Engineer: The target is the type IV pilus biogenesis protein PilM from Burkholderiales.

Target sequence: MRLMPTLVFALFTGLVAIYRYQSASNIPPTQVLQAAQAGQMFVAYAGAVGAFRNSNPAFTGSVSAAQLAAQGTPFSASFLATAGNNITPFGSAGRTITTYASLPTGAINTIVSITGGDAAYGMSSGTTWTSVAPGSTSQTLATTVPNGSVVSVIQIGQ

Starting minibinder sequence: DSYMRLIEEISESKTDSDGNKYREFYLYYRDKDGKLKRLRHRVDASLSSKVSFRYLPDASGNEIFRITDGSGKVTIYSRSDAEDVDD

Structure prediction before any mutation:
């Protein structure tokens, strides 16, 4: 006796459709997950550069991966390929800390979420940047960074 | 925290040597030893009504003040940036 191939096919098709529906509903898009992870890593990176400056108040220039690792804050080579920092003089004794990275679209939304909209974070237009804080205006960067980078800018002292 | 009670003052508008108008924002507080301290922070005159601050003591007892102006510029001061004031 031959059972109808259409019944077996309909059962298989239904199971595949249910599986595809559940997978689409329960798994965020890869882009969203990558942006969230990148945003978290950038906040950690900006914090690590800030910690280095606090331990080295007279430092100017870019904090190296080796210097970050030596203080207990290593980062992957793949992240560091997209990220940079520069610490520049500000006023008579102060510093400006600029951290930046080329991150996936939407990473800034994760940064806003985990920091509570911290004004130190924003987006660059190359020589300028705008903070995520509401009503912020374009500001000149002490360090030119790639256009469209996520940035963190903090001034220490004066 | 009793030493977190800050008194804020804003100066009259001033003009620097380049013609830029600014105000000075003064934060007065008493440290943990009771000494009166003052932080001075320059702000563009157009942004002086939108200044906000947050006190962020660290675990080592350093007194850290985080000031954000209306442009979104963040400035951090510590105990060493404050000056003593006679009371």
């Amino acid at each position: 006796m031959r059972l109808m191939p259409t019944l077996v096919f309909a059962l298989f098709t239904g199971l595949v459709a249910i599986y595809r529906y559940q997978s689409a509903s329960n798994i965020p898009p890869t882009q969203v997950l990558q942006a969230a992870q990148a945003g978290q890593m950038f906040v950690a990176y900006a914090g690590a550069v800030g910690a280095f400056r606090n331990s080295n108040p007279a430092f100017t220039g870019s904090v190296s991966a080796a210097q970050l690792a030596a203080q207990g804050t290593p980062f992957s080579a793949s992240f560091l390929a997209t990220a940079g920092n520069n610490i520049t003089p500000f006023g008579s004794a102060g510093r400006t800390i600029t951290t930046y990275a080329s991150l996936p679209t939407g990473a800034i939304n994760t940064i806003v979420s985990i920091t509570g909209g911290d004004a130190a974070y924003g987006m660059s237009s190359g020589t300028t940047w705008t903070s995520v804080a509401p009503g912020s205006t374009s500001q000149t960067l002490a360090t030119t960074v790639p256009n469209g980078s996520v940035v963190s800018v903090i001034q220490i002292g004066q | 925290d009793s030493y977190m009670r800050l008194i804020e003052e804003i100066s009259e508008s001033k003009t620097d040597s380049d013609g830029n108008k600014y105000r000075e924002f003064y934060l007065y507080y008493r440290d943990k030893d009771g000494k009166l301290k003052r932080l001075r922070h320059r702000v563009d005159a157009s942004l002086s009504s939108k200044v906000s601050f947050r006190y962020l003591p660290d675990a080592s007892g350093n007194e850290i003040f985080r000031i954000t102006d209306g442009s979104g510029k963040v400035t951090i001061y510590s105990r060493s940036d404050a000056e003593d004031v006679d009371d």

Analyst: The structures and binding effects discussed here all come from computation, not from measurement.

Engineer: With the starting binder as the reference, what do Arg66→Tyr and Ile76→Phe do?

Analyst: The design is predicted to bind far more weakly, with no reliable placement on PilM. In the reference, binder Arg66 forms a salt bridge with target Asp118, which neutral tyrosine cannot replace. Binder Ile76 rests against target Ile154 and Ile156 while its backbone pairs with Gln155 and Gly157, and a rigid ring may fit poorly there. Either edit could be responsible.

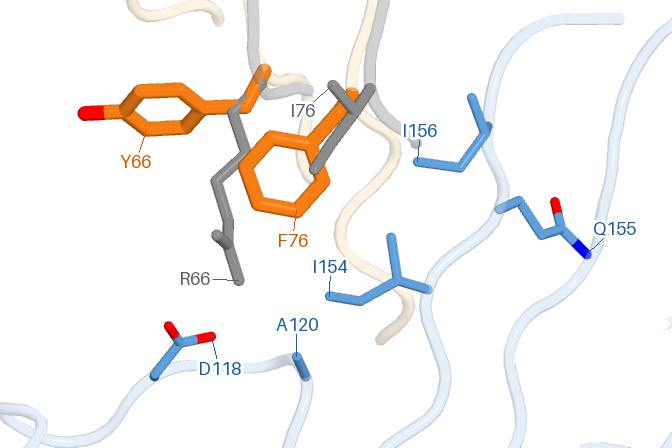
Ile76→Phe and Arg66→Tyr on the earlier pose near target Asp118, Ile154 and Ile156, with old side chains gray, new ones orange and target residues blue. Throughout, dashed lines are the polar contacts of just the one model drawn; some don't hold up in repeat predictions, and the text doesn't count them.

Engineer: What about Gly72→Ala with Lys73→Arg?

Analyst: Predicted binding is about the same, so the reference stays. Like the glycine, binder Ala72 only grazes the target around Ala119, Ser131 and Ser136. Binder Arg73 still lies against target Gln155 and adds a hydrogen bond to Gln139, but binder Ser71 loses its backbone pairing with target Thr137. The gain and loss may cancel.

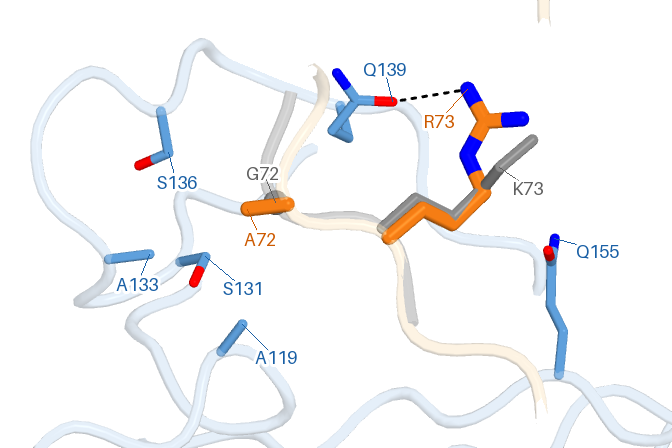
Gly72→Ala and Lys73→Arg beside target Ala119, Ser131, Gln139 and Gln155.

Engineer: And Gly72→Leu with Asp81→Gly?

Analyst: This pair is predicted to bind much more weakly, and its position on the target is uncertain. Binder Gly72 sits close to target Ala119, Trp129, Ser131, Ser136 and Gln139, in a space that may admit alanine but not leucine. Binder Asp81 only brushes target Gly157, though a glycine could loosen its loop.

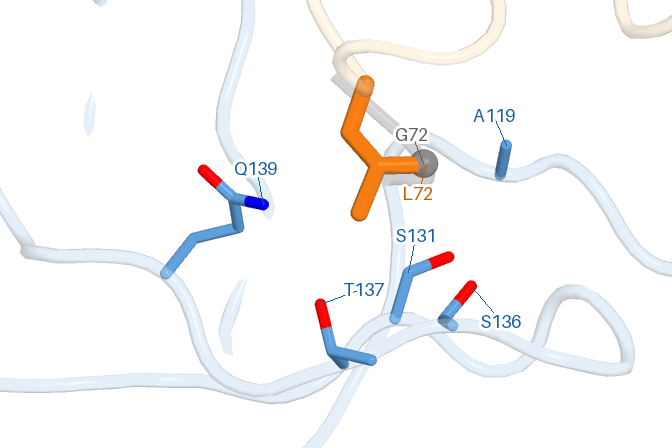
Gly72→Leu among target Ala119, Ser131, Ser136, Thr137 and Gln139.

Engineer: How do Leu39→Phe and Ile76→Tyr fare?

Analyst: Much weaker binding is predicted, with no trustworthy complex. Binder Leu39 has no lasting contact with PilM, so any effect there would probably act through the fold. Tyr76 again brings a large ring to where the binder meets target Ile154 and Ile156, which makes crowding a plausible cause.

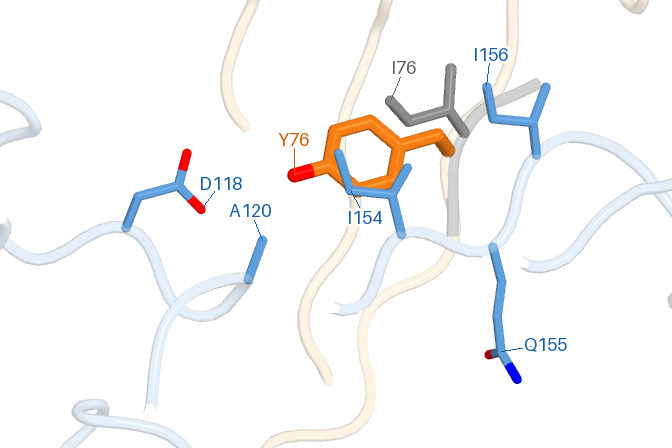
Ile76→Tyr near target Asp118, Ala120, Ile154 and Ile156.

Engineer: What happens with Thr75→Asn and Tyr77→Ser?

Analyst: The binder is predicted to bind far more weakly and finds no dependable position. In the reference, its Thr75 leans on target Gln155, while its Tyr77 covers Gly157 and Gln158 and hydrogen-bonds to the latter. Serine offers much less surface, and asparagine favors a strand less than threonine does, so both edits could undermine this stretch.

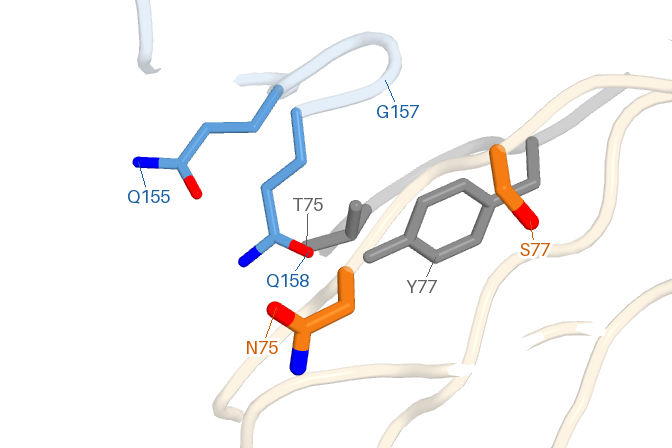
Thr75→Asn and Tyr77→Ser on the earlier pose, beside target Gln155, Gly157 and Gln158.

Engineer: Suppose the edits are Lys73→Asn and Ile76→Glu.

Analyst: That design is predicted to bind more weakly. Binder Asn73 trades contact with target Gln155 for a hydrogen bond to Gln139. Binder Glu76 keeps the backbone pairing and still touches target Ile154 and Ile156, but a charge beside those hydrophobic side chains is probably costly. Binder Thr75 gains a hydrogen bond to target Gln155, and binder Ser71 swaps its backbone pairing with target Thr137 for another hydrogen bond to it, apparently without making up the difference.

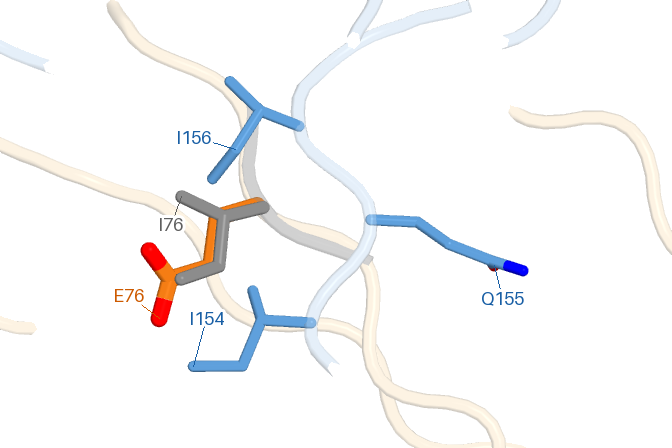
Ile76→Glu against target Ile154, Gln155 and Ile156.

Engineer: What of Ile76→Phe with Asp81→Glu?

Analyst: The prediction is for much weaker binding, without a credible bound arrangement. Binder Asp81 is marginal to the interface, and glutamate keeps its charge. Suspicion therefore falls on the phenylalanine replacing binder Ile76 against target Ile154 and Ile156, though that edit never appears alone.

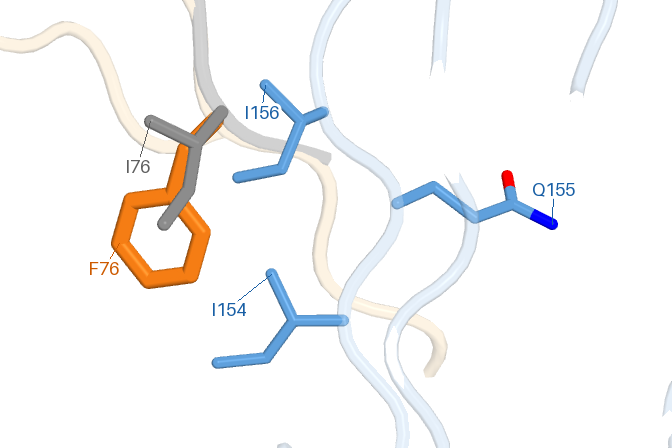
Ile76→Phe on the earlier pose, next to target Ile154, Gln155 and Ile156.

Engineer: How about Ser71→Asp and Tyr77→His?

Analyst: Together they are predicted to make the binder bind far more weakly, and its placement becomes unreliable. The backbone of binder Ser71 hydrogen-bonds to target Ser136, Thr137 and Gln139, and a charge may be awkward in so close a fit. Histidine at binder position 77 is smaller and more polar than tyrosine and may cover target Gly157 and Gln158 less well.

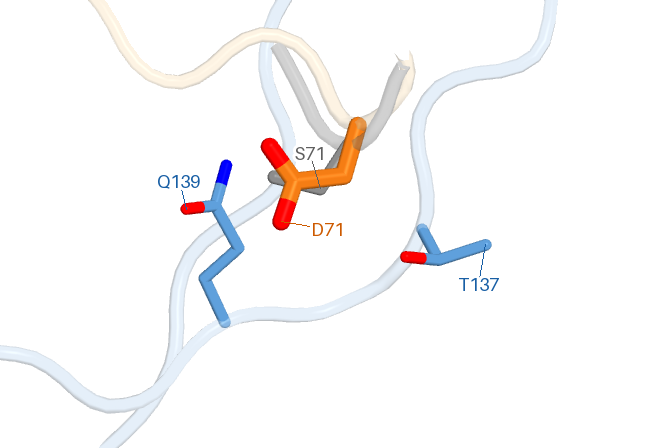
Ser71→Asp beside target Thr137 and Gln139.

Engineer: What do Glu24→Asp and Ile76→Leu give?

Analyst: This design is predicted to bind more tightly and becomes the reference, with both edits carried forward. Binder Leu76 preserves the contact with target Ile154 and Ile156 and the backbone pairing with Gln155 and Gly157. Binder Arg42 also gains a backbone hydrogen bond to target Gln158. Leucine is as large and hydrophobic as isoleucine but branches farther out, which may seat the strand better. Binder position 24 has no persistent contact either way, although an indirect contribution remains possible.

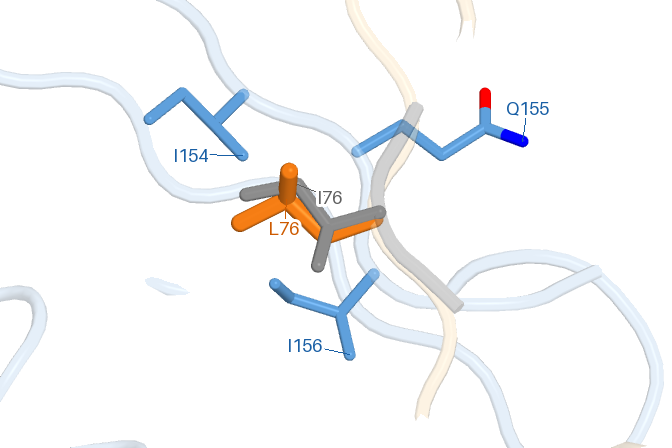
Ile76→Leu against target Ile154, Gln155 and Ile156.

Engineer: From there, what about Val74→Leu and Thr75→Glu?

Analyst: They leave a design predicted to bind much more weakly, with no convincing docked structure. Binder Val74 nestles against target Ala119 and Ala120 and pairs its backbone with Gln155, so a longer side chain might push the strands apart. Glutamate also replaces binder Thr75, a good strand former lying along target Gln155. The two effects cannot be separated.

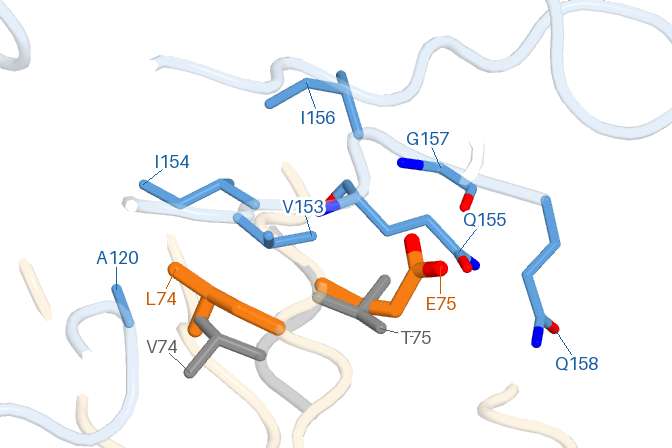
Val74→Leu and Thr75→Glu on the earlier pose, near target Ala120, Val153 and Gln155.

Engineer: And Pro57→Ile with Lys73→Leu?

Analyst: Tighter binding is predicted, so the reference now takes these edits too. Binder Lys73 only skims target Gln139 and Gln155 by this stage, and Leu73 does the same while also brushing Val153. An uncharged, hydrophobic side chain may suit that spot. Binder position 57 makes no regular contact with PilM, but replacing proline could steady its strand. Contacts this light do not really explain the gain.

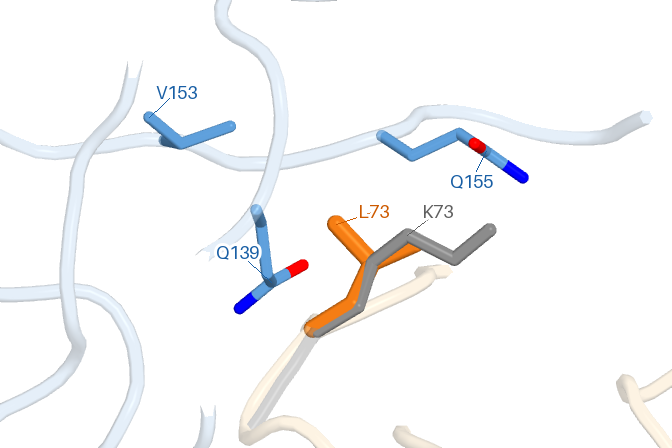
Lys73→Leu near target Gln139, Val153 and Gln155.

Engineer: What follows from Thr75→Gln and Leu76→Thr?

Analyst: The design is predicted to bind far more weakly, and no bound position is well supported. In the reference, binder Thr75 hydrogen-bonds to target Gln155 and lies against it and Gly157, a fit that the longer glutamine may miss. Threonine at binder position 76 offers target Ile154 and Ile156 less hydrophobic surface than leucine.

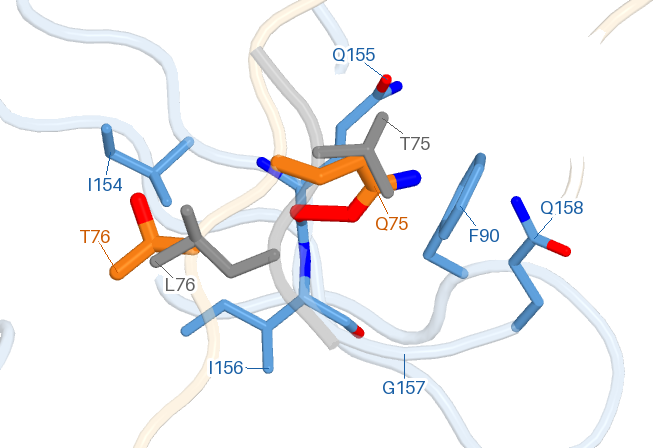
Thr75→Gln and Leu76→Thr alongside target Ile154 through Gln158.

Engineer: How does His41→Gln with Leu76→Tyr compare?

Analyst: It is predicted to bind much more weakly. Binder Tyr76 keeps the backbone pairing and touches target Ile154, but no longer sits against Ile156. Target Gln158 loses its hydrogen bonds with binder positions 41, 42 and 77. The ring may unseat this end of the interface, though replacing His41 directly removes a bonding partner as well.

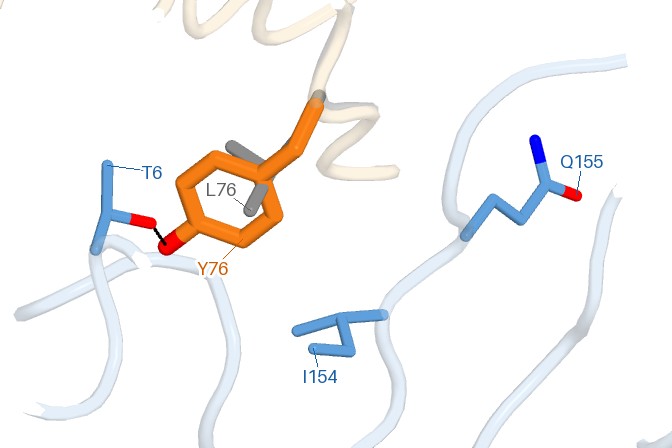
Leu76→Tyr near target Thr6, Ile154 and Gln155, with the old binder laid onto the new pose.

Engineer: What about Leu73→Ser and Leu76→Val?

Analyst: Here the computed binding is far weaker. Binder Ser73 forms a hydrogen bond to target Gln155, but the shorter Val76 keeps only Ile154 of the target's isoleucine pair. Binder His41 and Arg42 also let go of target Gln158. The backbone pairing survives, which suggests that it needs well-fitted side chains to support it.

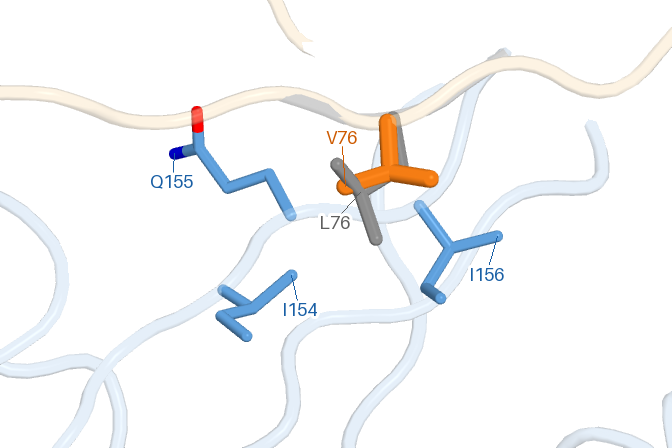
Leu76→Val beside target Ile154, Gln155 and Ile156.

Engineer: And if the edits are Ser71→Gln and Tyr77→Leu?

Analyst: Predicted binding hardly changes, and the reference is kept. Binder Gln71 retains backbone hydrogen bonds to target Ser136 and Gln139, exchanges backbone pairing with Thr137 for another hydrogen bond, and reaches the backbone of Ser138. Binder Leu77 lies against target Gly157 and Gln158 without tyrosine's hydrogen bond. Gln158 also loses binder His41 and Arg42 but picks up the backbone of Arg40. These trades seem to balance.

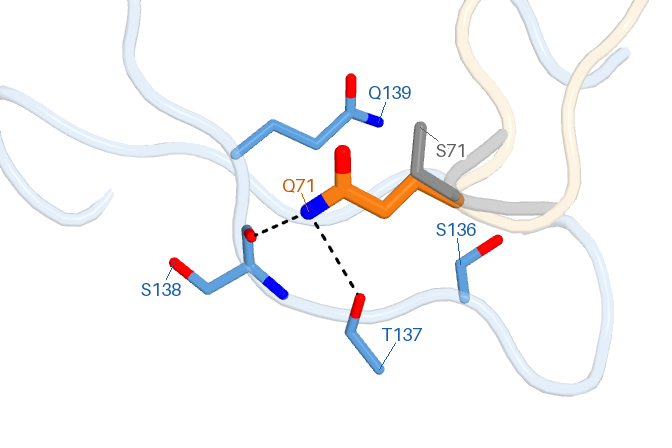
Ser71→Gln along target Ser136, Thr137, Ser138 and Gln139.

Engineer: What do His41→Tyr and Leu76→His do?

Analyst: The resulting design is predicted to bind more weakly. Binder His76 holds the backbone pairing and the contact with target Ile154 but gives up Ile156, so a polar ring looks a poorer match than leucine. Binder Tyr41 does not reproduce histidine's hydrogen bond to target Gln158, and the bond from binder Arg42 disappears too.

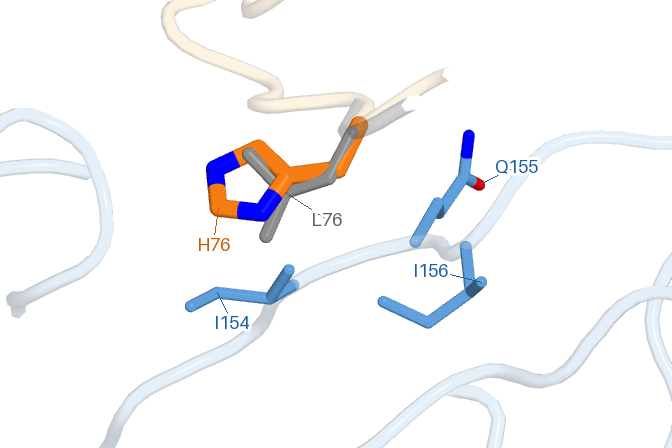
Leu76→His next to target Ile154, Gln155 and Ile156.

Engineer: How do Arg42→Lys and Val74→Ala turn out?

Analyst: Binding is predicted to be much weaker, and the binder shifts on the target. Its Lys42 keeps the backbone hydrogen bond to target Gln158, which needs no particular side chain. Binder Ala74 still pairs with target Gln155 but loses contact with Ala119 and Ala120. Binder His41 releases target Gln158, and binder Ser71 loses backbone bonds to target Thr137 and Gln139. Valine's bulk probably helps hold the strand in place.

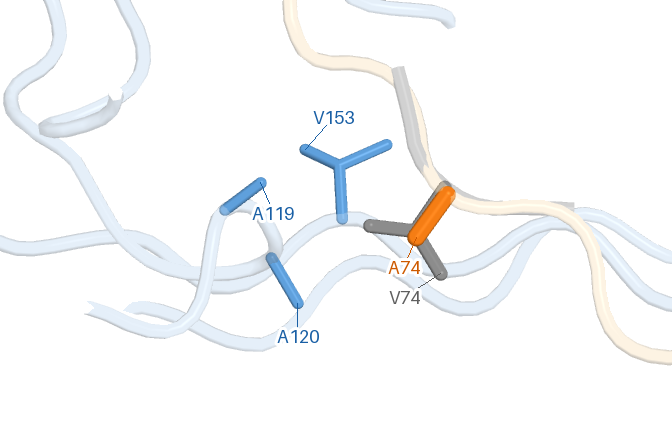
Val74→Ala near target Ala119, Ala120 and Val153.

Engineer: What about Lys50→Phe with Val74→Ala?

Analyst: This design is predicted to bind far more weakly, with its location on PilM left in doubt. Binder Lys50, in a loop, only grazes target Gly135. Losing binder Val74's fit against target Ala119 and Ala120 is the likelier cause, given the other alanine design, though phenylalanine may contribute.

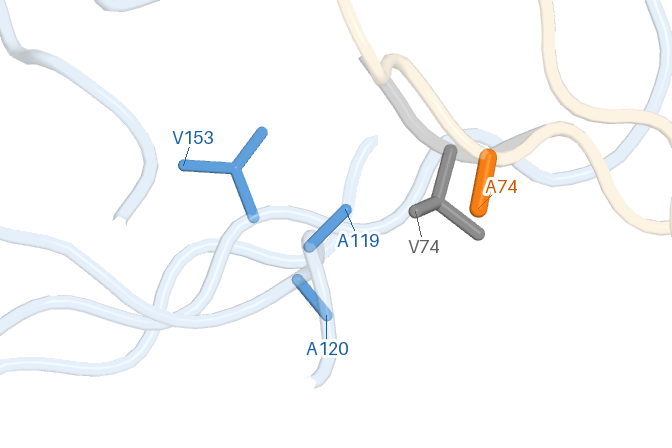
Val74→Ala on the earlier pose, beside target Ala119, Ala120 and Val153.

Engineer: Which design is best overall?

Analyst: The reference carrying Glu24→Asp, Pro57→Ile, Lys73→Leu and Ile76→Leu. It is predicted to bind much more tightly than the starting binder, and its interface is modelled with confidence.

Final sequence: DSYMRLIEEISESKTDSDGNKYRDFYLYYRDKDGKLKRLRHRVDASLSSKVSFRYLIDASGNEIFRITDGSGLVTLYSRSDAEDVDD

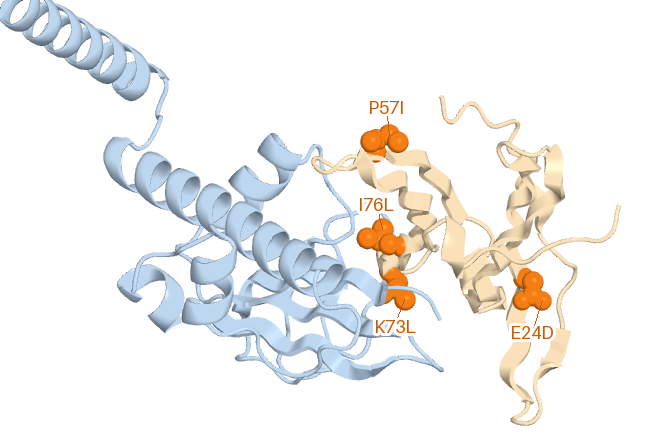
The whole final complex, with the target pale blue, the binder pale orange and side chains that differ from the start as orange spheres.

Engineer: So what does this target want from a binder?

Analyst: The predictions favor a binder strand paired with target Gln155 and Gly157 through the backbone at positions 74 and 76. Since every design combines edits, the individual preferences are inferences. Binder position 76 suits a medium-sized aliphatic side chain spanning target Ile154 and Ile156, with leucine in the best design. Rings, a charge and shorter side chains there all accompany weaker predicted binding. Binder position 74 favors valine against target Ala119 and Ala120 over alanine or leucine, and position 75 favors threonine along target Gln155.

Around that core, the predictions favor keeping binder Arg66 for the salt bridge with target Asp118, a small residue at binder position 72 and probably leucine at 73. Binder position 71 accepts neutral, polar serine or glutamine against the target loop from Ser136 to Gln139. Binder position 77 accepts tyrosine or leucine over target Gly157, while binder His41 and the Arg42 backbone help hold target Gln158. The substitutions to be wary of at these edges are aspartate at 71, leucine at 72, and serine or histidine at 77.